# Recognizing Ribosomal Protein uL23 with a Two-Helix Minibinder

The target is the bacterial large ribosomal subunit protein uL23, which sits beside the exit of the ribosome's protein tunnel. The chain used here may be only one domain of it.

Target sequence: MKDPYSIIVKPHITEKSVALSYGSDRIKDEAELVRKYTFIVNRDANKIEIKQAIEAIYNKAINVTDVRTIKVLGKKRRRGQSTGYEPDRKKAIITLAKGQMLEDYGV

The site combines several kinds of surface. Tyr5, Ile8, Pro11, Phe39, Ile57 and Tyr58 form a largely greasy, aromatic area, with Lys10 at hand. Ile13, Thr14, Glu15, Val18 and Tyr22 make up a more mixed stretch. The chain's tail, from Leu102 through Glu103 and Asp104 to Val107, brings negative charge and then a small hydrophobic end.

The binder is an 81-residue minibinder.

Starting sequence: SEAIELYIKRLEFFQEFSIVSLEERIRRGEDKEAVIRMMEKFYNRERRLLESEEARDPRVRRLIEDFLAEIERMIEELRRQ

Modelled complex:
Amino acid sequence: MKDPYSIIVKPHITEKSVALSYGSDRIKDEAELVRKYTFIVNRDANKIEIKQAIEAIYNKAINVTDVRTIKVLGKKRRRGQSTGYEPDRKKAIITLAKGQMLEDYGV
Amino acid sequence: SEAIELYIKRLEFFQEFSIVSLEERIRRGEDKEAVIRMMEKFYNRERRLLESEEARDPRVRRLIEDFLAEIERMIEELRRQ
């Protein structure tokens, strides 16, 4: 397997992604709670590589049951008086087995 | 070596995760004392890494020390508010 940190670039922490990590508020039993976590990943990474990388980074203490990927196109970006381009990115939303959580994700 | 390079990448990944998470909690207006307790938790966890074999590498030691200093700055700033 490739270096997992060449696959998983960084956590993607926004109000929406944090909300996903809490799971459905309709489920009261934490053992049944399904949590989702969002990362910026290598744009060429496939779902199998992403699953394996997350499990390797967290020492296989967790089980990823689903991976969804979203391509985010780069766009022009101003920095002061100059213009640059953001590279294309890929977001991955991973779903953990019920009752599992990532301790350090943002909570 | 490859092992130390991987350790450094993992360290950088979790340091950024920690800082961004703390910044989000501050932005959301979470209770100041609760955020400071979390900062102290992250500080102490990271400080223990100075005792590790990997901390013999100067790059690892510098990354840990820089993180500890950043957390200290964040605590001081939050307490001043």

No confident placement on the target is predicted for this starting design, so its contacts cannot be described. Nothing here was measured in a laboratory: the structures are computed, and each effect is called from a structure prediction model's own rating of the interface. "The parent" means the best design so far, from which each new design is made.

## 1. Phe13Ile

Residue 13 lies in the binder's first helix. The substitution exchanges an aromatic ring for a smaller, branched aliphatic side chain. With the parent's placement uncertain, what Phe13 touches is unknown.

In silico, the Phe13Ile variant's affinity declines relative to the parent, which is kept. The variant has no confident placement either, so the contacts offer no explanation.

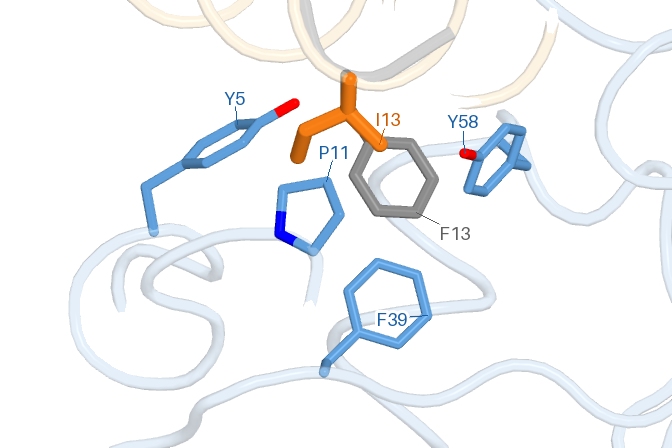
Close-up of Phe13Ile, with the old binder laid onto the new pose: old side chain gray, new one orange, and target residues Tyr5, Pro11, Phe39 and Tyr58 blue. Throughout, dashed lines are the polar contacts of just the one model drawn; the text counts only contacts that most of the models share.

## 2. Phe14Ile and Glu46Phe

Two substitutions are made together. Phe14, in helix 1, becomes the smaller Ile, and Glu46, in helix 2, gives up its negative charge for an aromatic ring. Neither old residue has a contact that can be trusted.

Assessed with both changes, the binder is predicted to outperform the parent, and both are carried forward. A confident pose now appears: Ile14 rests against the target's Tyr58 and Gly106, and Phe46 against Val107. Replacing a charge with a ring beside Val107 plausibly helps, but the two contributions cannot be separated.

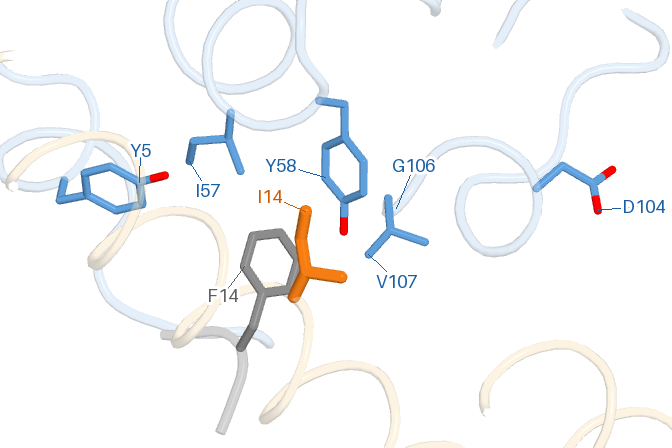
Close-up of Phe14Ile, with target residues Tyr5, Ile57, Tyr58, Asp104, Gly106 and Val107.

## 3. Arg45Phe and Leu49Asp

Both residues are in helix 2. In the parent, Arg45's side chain hydrogen-bonds to the backbone of the target's Glu103 and Asp104 and lies along Asp104 and Val107. Leu49 also touches Val107. The substitutions put a ring at 45 and a negative charge at 49.

The grip of the double variant on the target is predicted to loosen severely, and the parent stays. No confident pose survives. Phe cannot replace Arg45's side-chain hydrogen bonds, and Asp is a poor partner for Val107; either loss, or both, may be responsible.

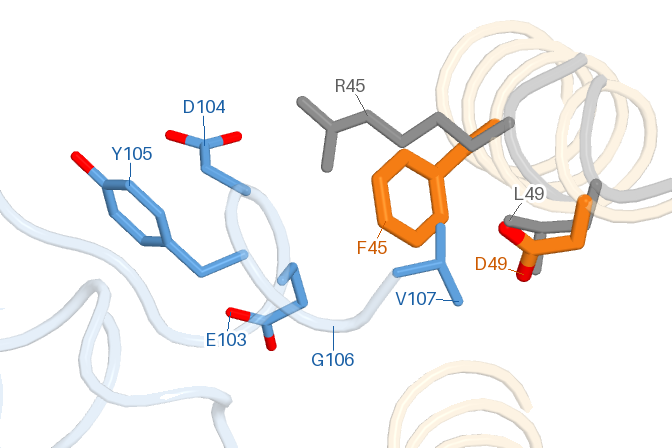
Close-up of Arg45Phe and Leu49Asp, with the variant laid onto the parent's pose and target residues Glu103, Asp104, Tyr105, Gly106 and Val107.

## 4. Phe13Trp and Glu30Arg

In the parent's pose, Phe13 nestles among the target's Tyr5, Ile8, Lys10, Pro11, Phe39, Ile57 and Tyr58. Glu30, in the loop between the helices, hydrogen-bonds to Tyr22. The design enlarges the first side chain to Trp and reverses the charge of the second.

After these substitutions, the binder likely binds more loosely, by prediction, and the parent is retained. Trp13 keeps most of the neighborhood but loses Lys10 and Pro11, while Arg30 has no lasting contact. Elsewhere, Glu24 loses Thr14 and its hydrogen bond to Glu15's backbone, and Arg28 loses Val18. Trp may be too bulky here, though the paired change leaves this unproven.

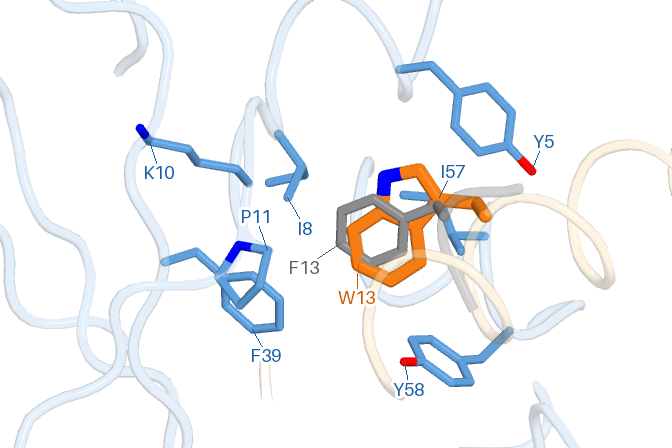
Close-up of Phe13Trp, with target residues Tyr5, Ile8, Lys10, Pro11, Phe39, Ile57 and Tyr58.

## 5. Phe13Met and Phe46Met

Here two rings are exchanged for flexible, unbranched Met side chains. Phe13 occupies the greasy area from Tyr5 to Tyr58 described above; Phe46, in helix 2, meets Val107.

If both substitutions are made, binding to the target is predicted to be far poorer, so neither is kept. The confident pose disappears. Met is hydrophobic but not aromatic, which may matter among so many rings; this pair alone cannot say which position is at fault.

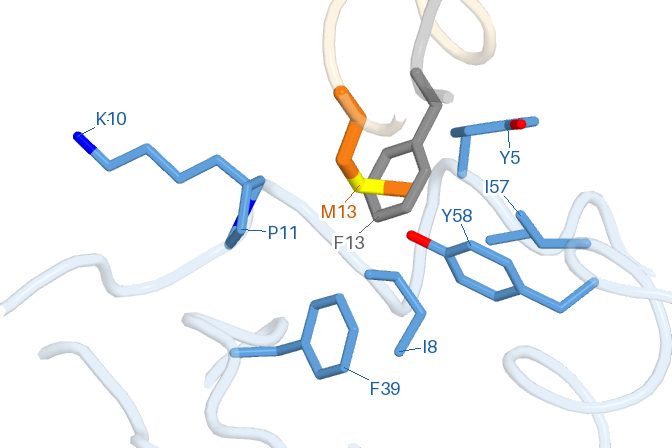
Close-up of Phe13Met from the double variant, with target residues Tyr5, Ile8, Lys10, Pro11, Phe39, Ile57 and Tyr58.

## 6. Phe13Met

The same helix 1 substitution is now made alone, with Phe46 left in place. Again the old ring touches Tyr5, Ile8, Lys10, Pro11, Phe39, Ile57 and Tyr58.

In silico, the Phe13Met variant's affinity declines steeply relative to the parent, which remains. The pose is no longer confident. The change at 13 is therefore enough to cause a large predicted loss without any help from position 46, consistent with a need for the ring.

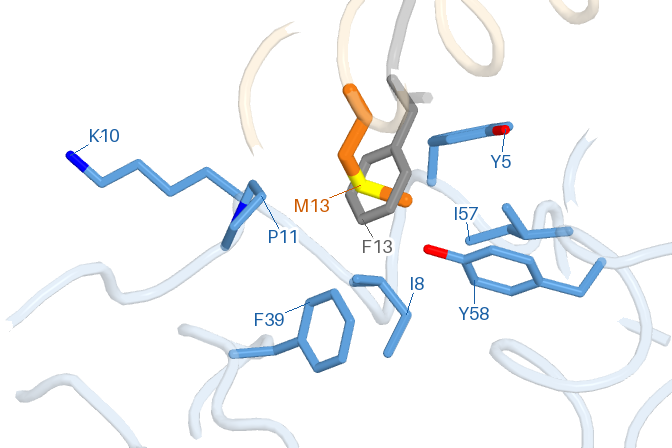
Close-up of Phe13Met made alone, with target residues Tyr5, Ile8, Lys10, Pro11, Phe39, Ile57 and Tyr58.

## 7. Glu24Arg

Glu24 lies near the end of helix 1. It touches the target's Ile13, Thr14 and Val18, and its side chain hydrogen-bonds to the backbone of Glu15. Arg is longer and carries the opposite charge.

Assessed with Glu24Arg, the binder is predicted to underperform the parent, and Glu24 is retained. No confident pose remains to show where Arg24 goes. The reversed charge and greater length are the likely reasons.

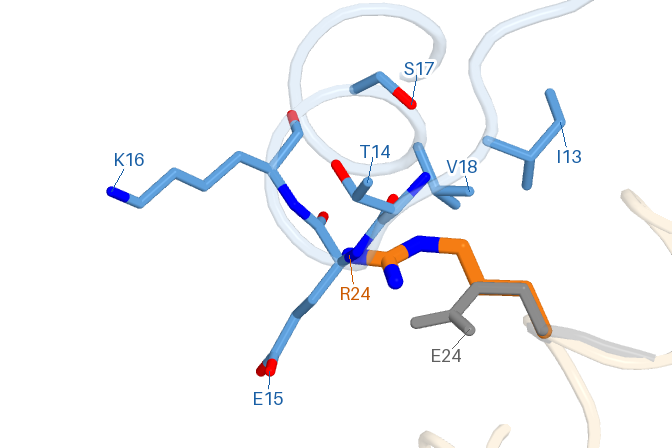
Close-up of Glu24Arg, with the variant laid onto the parent's pose and target residues Ile13, Thr14, Glu15, Lys16, Ser17 and Val18.

## 8. Phe42Lys

Phe42, in helix 2, lies against the target's Glu103. Lys removes the ring and introduces a positive charge that could, on paper, attract that acid.

The grip of the Phe42Lys variant on the target is predicted to loosen greatly, and Phe42 stays. The model gives no confident pose, so no compensating salt bridge can be claimed. Opposite charge alone apparently does not make up for the lost aromatic bulk.

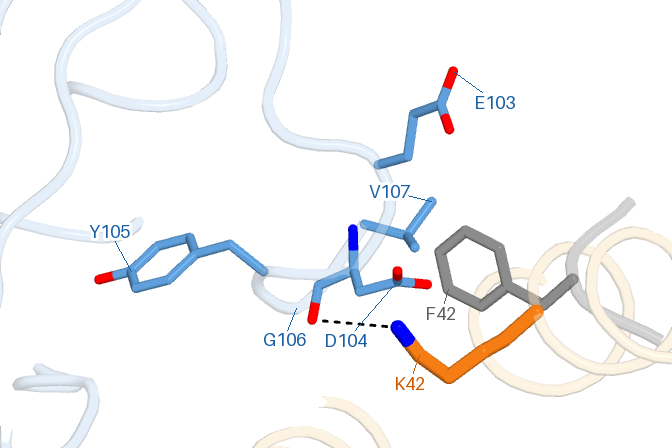
Close-up of Phe42Lys, with target residues Glu103, Asp104, Tyr105, Gly106 and Val107.

## 9. Phe13Ser

Position 13 is revisited with a small, polar side chain. The Phe being replaced still reaches seven target residues, from Tyr5 and Ile8 through to Ile57 and Tyr58.

After Phe13Ser, the binder likely binds much more loosely, according to the prediction, and the parent is unchanged. Confidence in the pose is lost. Ser is both too small to fill the space of a ring and too polar for greasy surroundings, a plausible reason for the size of the drop.

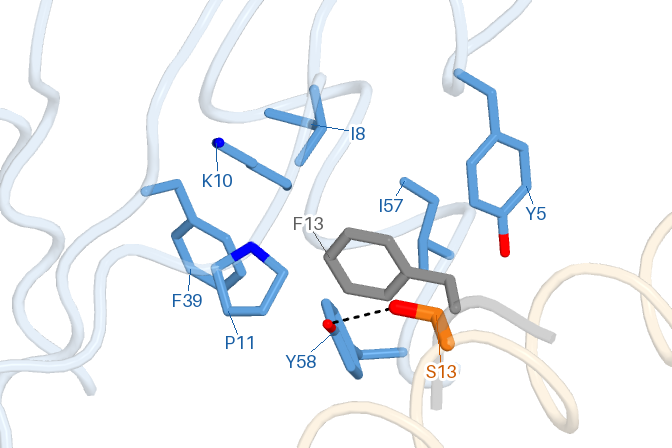
Close-up of Phe13Ser, with target residues Tyr5, Ile8, Lys10, Pro11, Phe39, Ile57 and Tyr58.

## 10. Ile14Lys

Ile14, next along helix 1, contacts the target's Tyr58 and Gly106. The substitution places a long, positively charged side chain there.

If Ile14Lys is made, binding to the target is predicted to be much poorer, and Ile14 is kept. No confident pose is found. The likely cause is a charge where the parent offers a compact hydrophobic group to Tyr58.

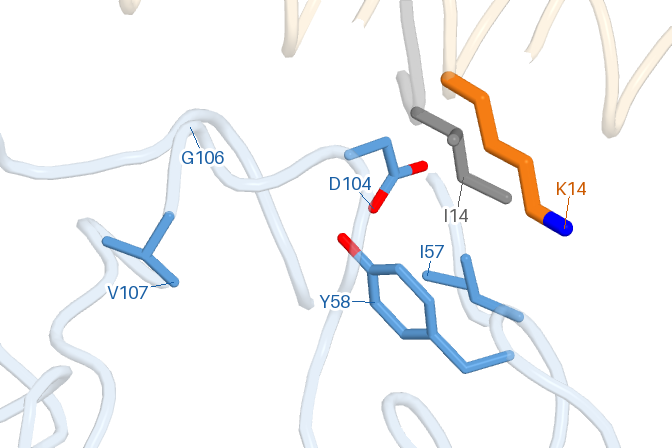
Close-up of Ile14Lys, with target residues Ile57, Tyr58, Asp104, Gly106 and Val107.

## 11. Phe13Asp and Arg45Ile

One change puts a negative charge in place of Phe13's ring, amid Tyr5, Phe39, Tyr58 and their neighbors. The other removes Arg45, whose side chain hydrogen-bonds to the backbone of Glu103 and Asp104 and also touches Asp104 and Val107.

In silico, the double variant's affinity falls far below the parent's, and neither change is adopted. The confident pose is gone. A charge in the greasy area and the loss of Arg45's hydrogen bonds are both credible causes, and this design does not divide the blame.

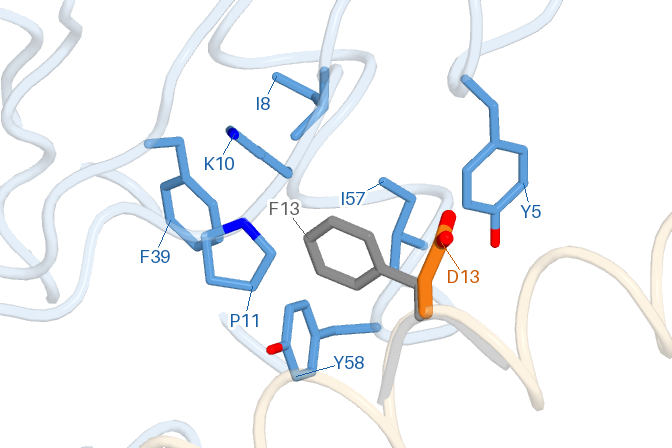
Close-up of Phe13Asp, with the variant laid onto the parent's pose and target residues Tyr5, Ile8, Lys10, Pro11, Phe39, Ile57 and Tyr58.

## 12. Phe13Met and Phe17Leu

Met returns at 13, now with a second change one turn along helix 1. Phe17 touches the target's Pro11, Ile13, Tyr37, Leu102 and Glu103; Leu is smaller and has no ring.

Assessed with both substitutions, the binder is predicted to underperform the parent, which is retained. This time the pose is confident. Met13 misses Lys10 and Tyr58, and Leu17 keeps only Leu102. Lys9 also loses its salt bridge with the target's Asp3, and Arg25 comes near the like-charged Arg35. Smaller side chains leave thinner contact, but why this pair fares less badly than Phe13Met alone is unclear.

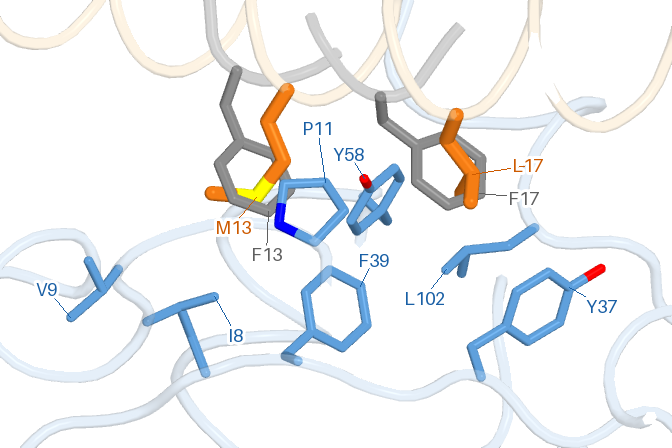
Close-up of Phe13Met and Phe17Leu, with target residues Ile8, Val9, Pro11, Tyr37, Phe39, Tyr58 and Leu102.

## 13. Val20Ser and Leu49Val

Val20, in helix 1, touches the target's Ile13, and Leu49, in helix 2, touches Val107. The first becomes small and polar; the second stays hydrophobic but is trimmed slightly.

The grip of the double variant on the target is predicted to tighten greatly, and both substitutions are carried forward. Yet Ser20 still meets Ile13 and Val49 still meets Val107. The listed contacts do not explain so large a gain, nor which change supplies it.

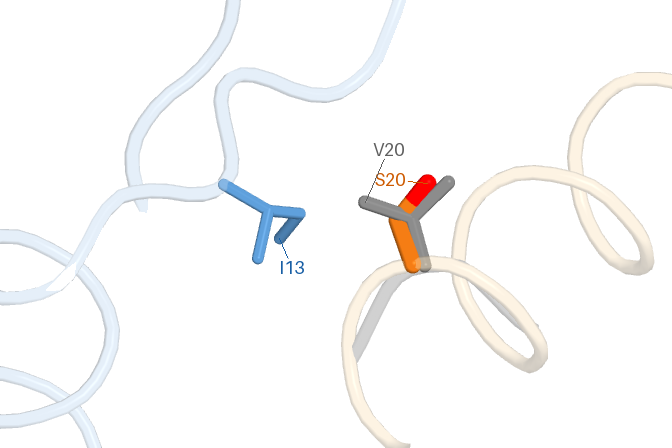
Close-up of Val20Ser, with target residue Ile13.

## 14. Arg25Met and Phe42Asn

Arg25, in helix 1, forms a salt bridge with the target's Glu103, hydrogen-bonds to Tyr22 and lies against Tyr22 and Val18. Phe42, in helix 2, touches the same Glu103. Met removes the charge; Asn replaces the ring with a small polar group.

After the two substitutions, the binder likely binds far more loosely, as modelled, and the parent stands. Met25 retains only Tyr22, and Asn42 makes no lasting contact. Both links to Glu103 are thus lost together, which may account for the drop without showing which matters more.

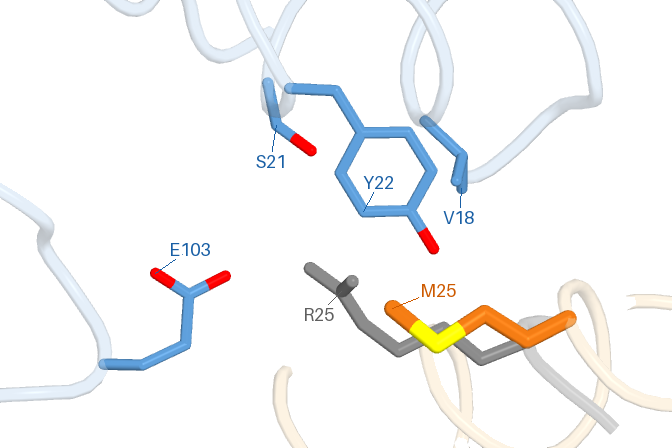
Close-up of Arg25Met, with target residues Val18, Ser21, Tyr22 and Glu103.

## 15. Phe17His and Arg25Asn

Both changes are in helix 1. Phe17's ring spans Pro11, Ile13, Tyr37, Leu102 and Glu103, while Arg25 supplies the salt bridge to Glu103 and the contacts with Tyr22 and Val18. His is a more polar ring, and Asn is short and uncharged.

If both are made, binding to the target is predicted to be far poorer, and neither is kept. The binder settles in a different pose, with His17 against Lys10 and Asn25's side chain hydrogen-bonded to Ile13's backbone. Losing hydrophobic contact and charge pairing together may undermine the original arrangement.

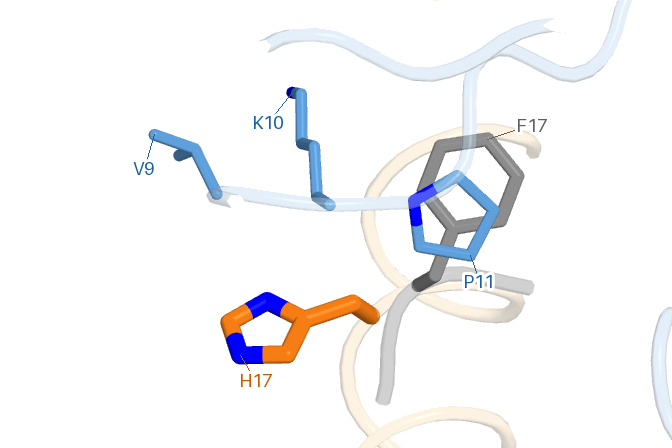
Close-up of Phe17His, with the old binder laid onto the new pose and target residues Val9, Lys10 and Pro11.

## 16. Met39Ala

Met39 is in helix 2 but has no lasting contact with the target. Ala shortens the side chain to a single methyl group.

In silico, the Met39Ala variant's affinity improves over the parent's, and Ala39 is carried forward. It touches nothing on the target either. The contacts therefore do not explain the gain; an effect within the binder itself is possible but not shown.

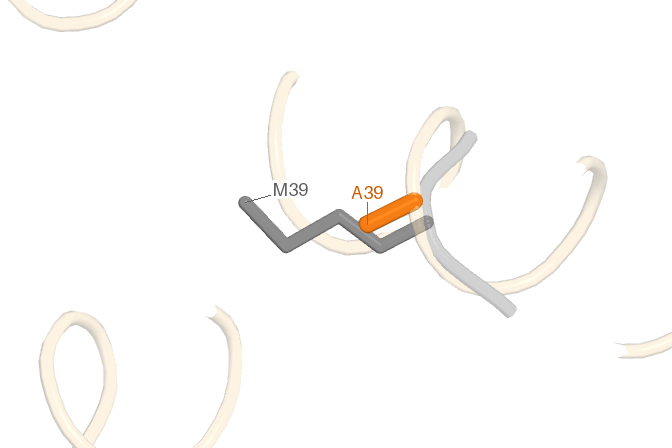
Close-up of Met39Ala, where no target residue is close enough to be drawn.

## 17. Phe42His

Phe42 is replaced once more, this time by a smaller, more polar aromatic side chain. The original ring lies against the target's Glu103.

Assessed with Phe42His, the binder is predicted to underperform the parent, so Phe42 remains. His42 still touches Glu103, and the binder's Met38 gains Met101, but Arg45 loses both its contact with Asp104 and its hydrogen bond to that residue's backbone. The more polar ring appears to be a weaker substitute, even with its own contact preserved.

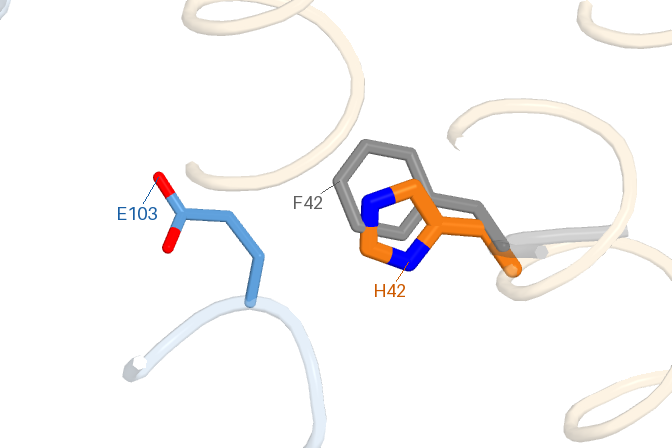
Close-up of Phe42His, with target residue Glu103.

## The final design and what the target wants

The best design overall is the one reached with Met39Ala. It differs from the start by Phe14Ile, Val20Ser, Met39Ala, Glu46Phe and Leu49Val, and its predicted binding is far better.

Final sequence: SEAIELYIKRLEFIQEFSISSLEERIRRGEDKEAVIRMAEKFYNRFRRVLESEEARDPRVRRLIEDFLAEIERMIEELRRQ

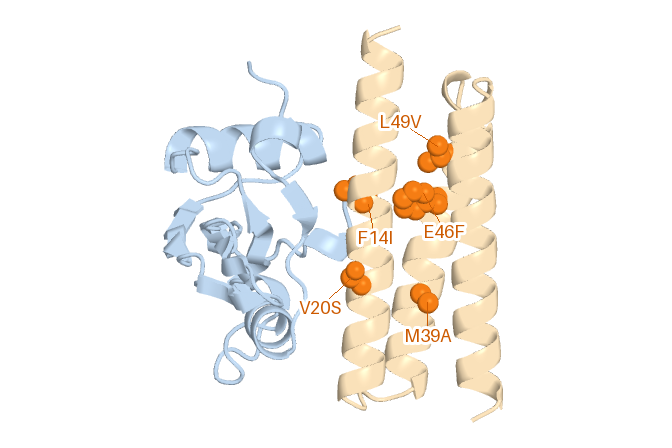
The whole final complex, with the target pale blue, the binder pale orange, and the side chains that differ from the start shown as orange spheres.

The predictions favor Phe at position 13, where the binder meets the target's greasy area around Tyr5, Phe39 and Tyr58. Met or Ser alone costs a great deal; Ile, Trp and Asp also appear only in weaker designs, the last two alongside other changes. Beside it, position 14 suits a compact hydrophobic side chain and not Lys. Phe17 appears valuable for its broad contact, though Leu and His were tested there only in pairs.

Toward the mixed stretch, Glu24 is favored over Arg. Arg25 is worth keeping for its salt bridge with Glu103 and its contacts with Tyr22, although its replacements never came alone.

At the tail, position 42 favors Phe: Lys and, less severely, His are predicted to weaken binding. Arg45 suits the exposed backbone near Asp104, again with the caution that its losses were always paired. Near Val107, the final design uses hydrophobic Phe46 and Val49, but their separate worth is unresolved.

The predictions advise against placing charge or small polar groups in the greasy area, and against trading an established ring for a charge that merely looks complementary. Ser20 and Ala39 add a last caution: predicted gains can arise where the contacts show no reason.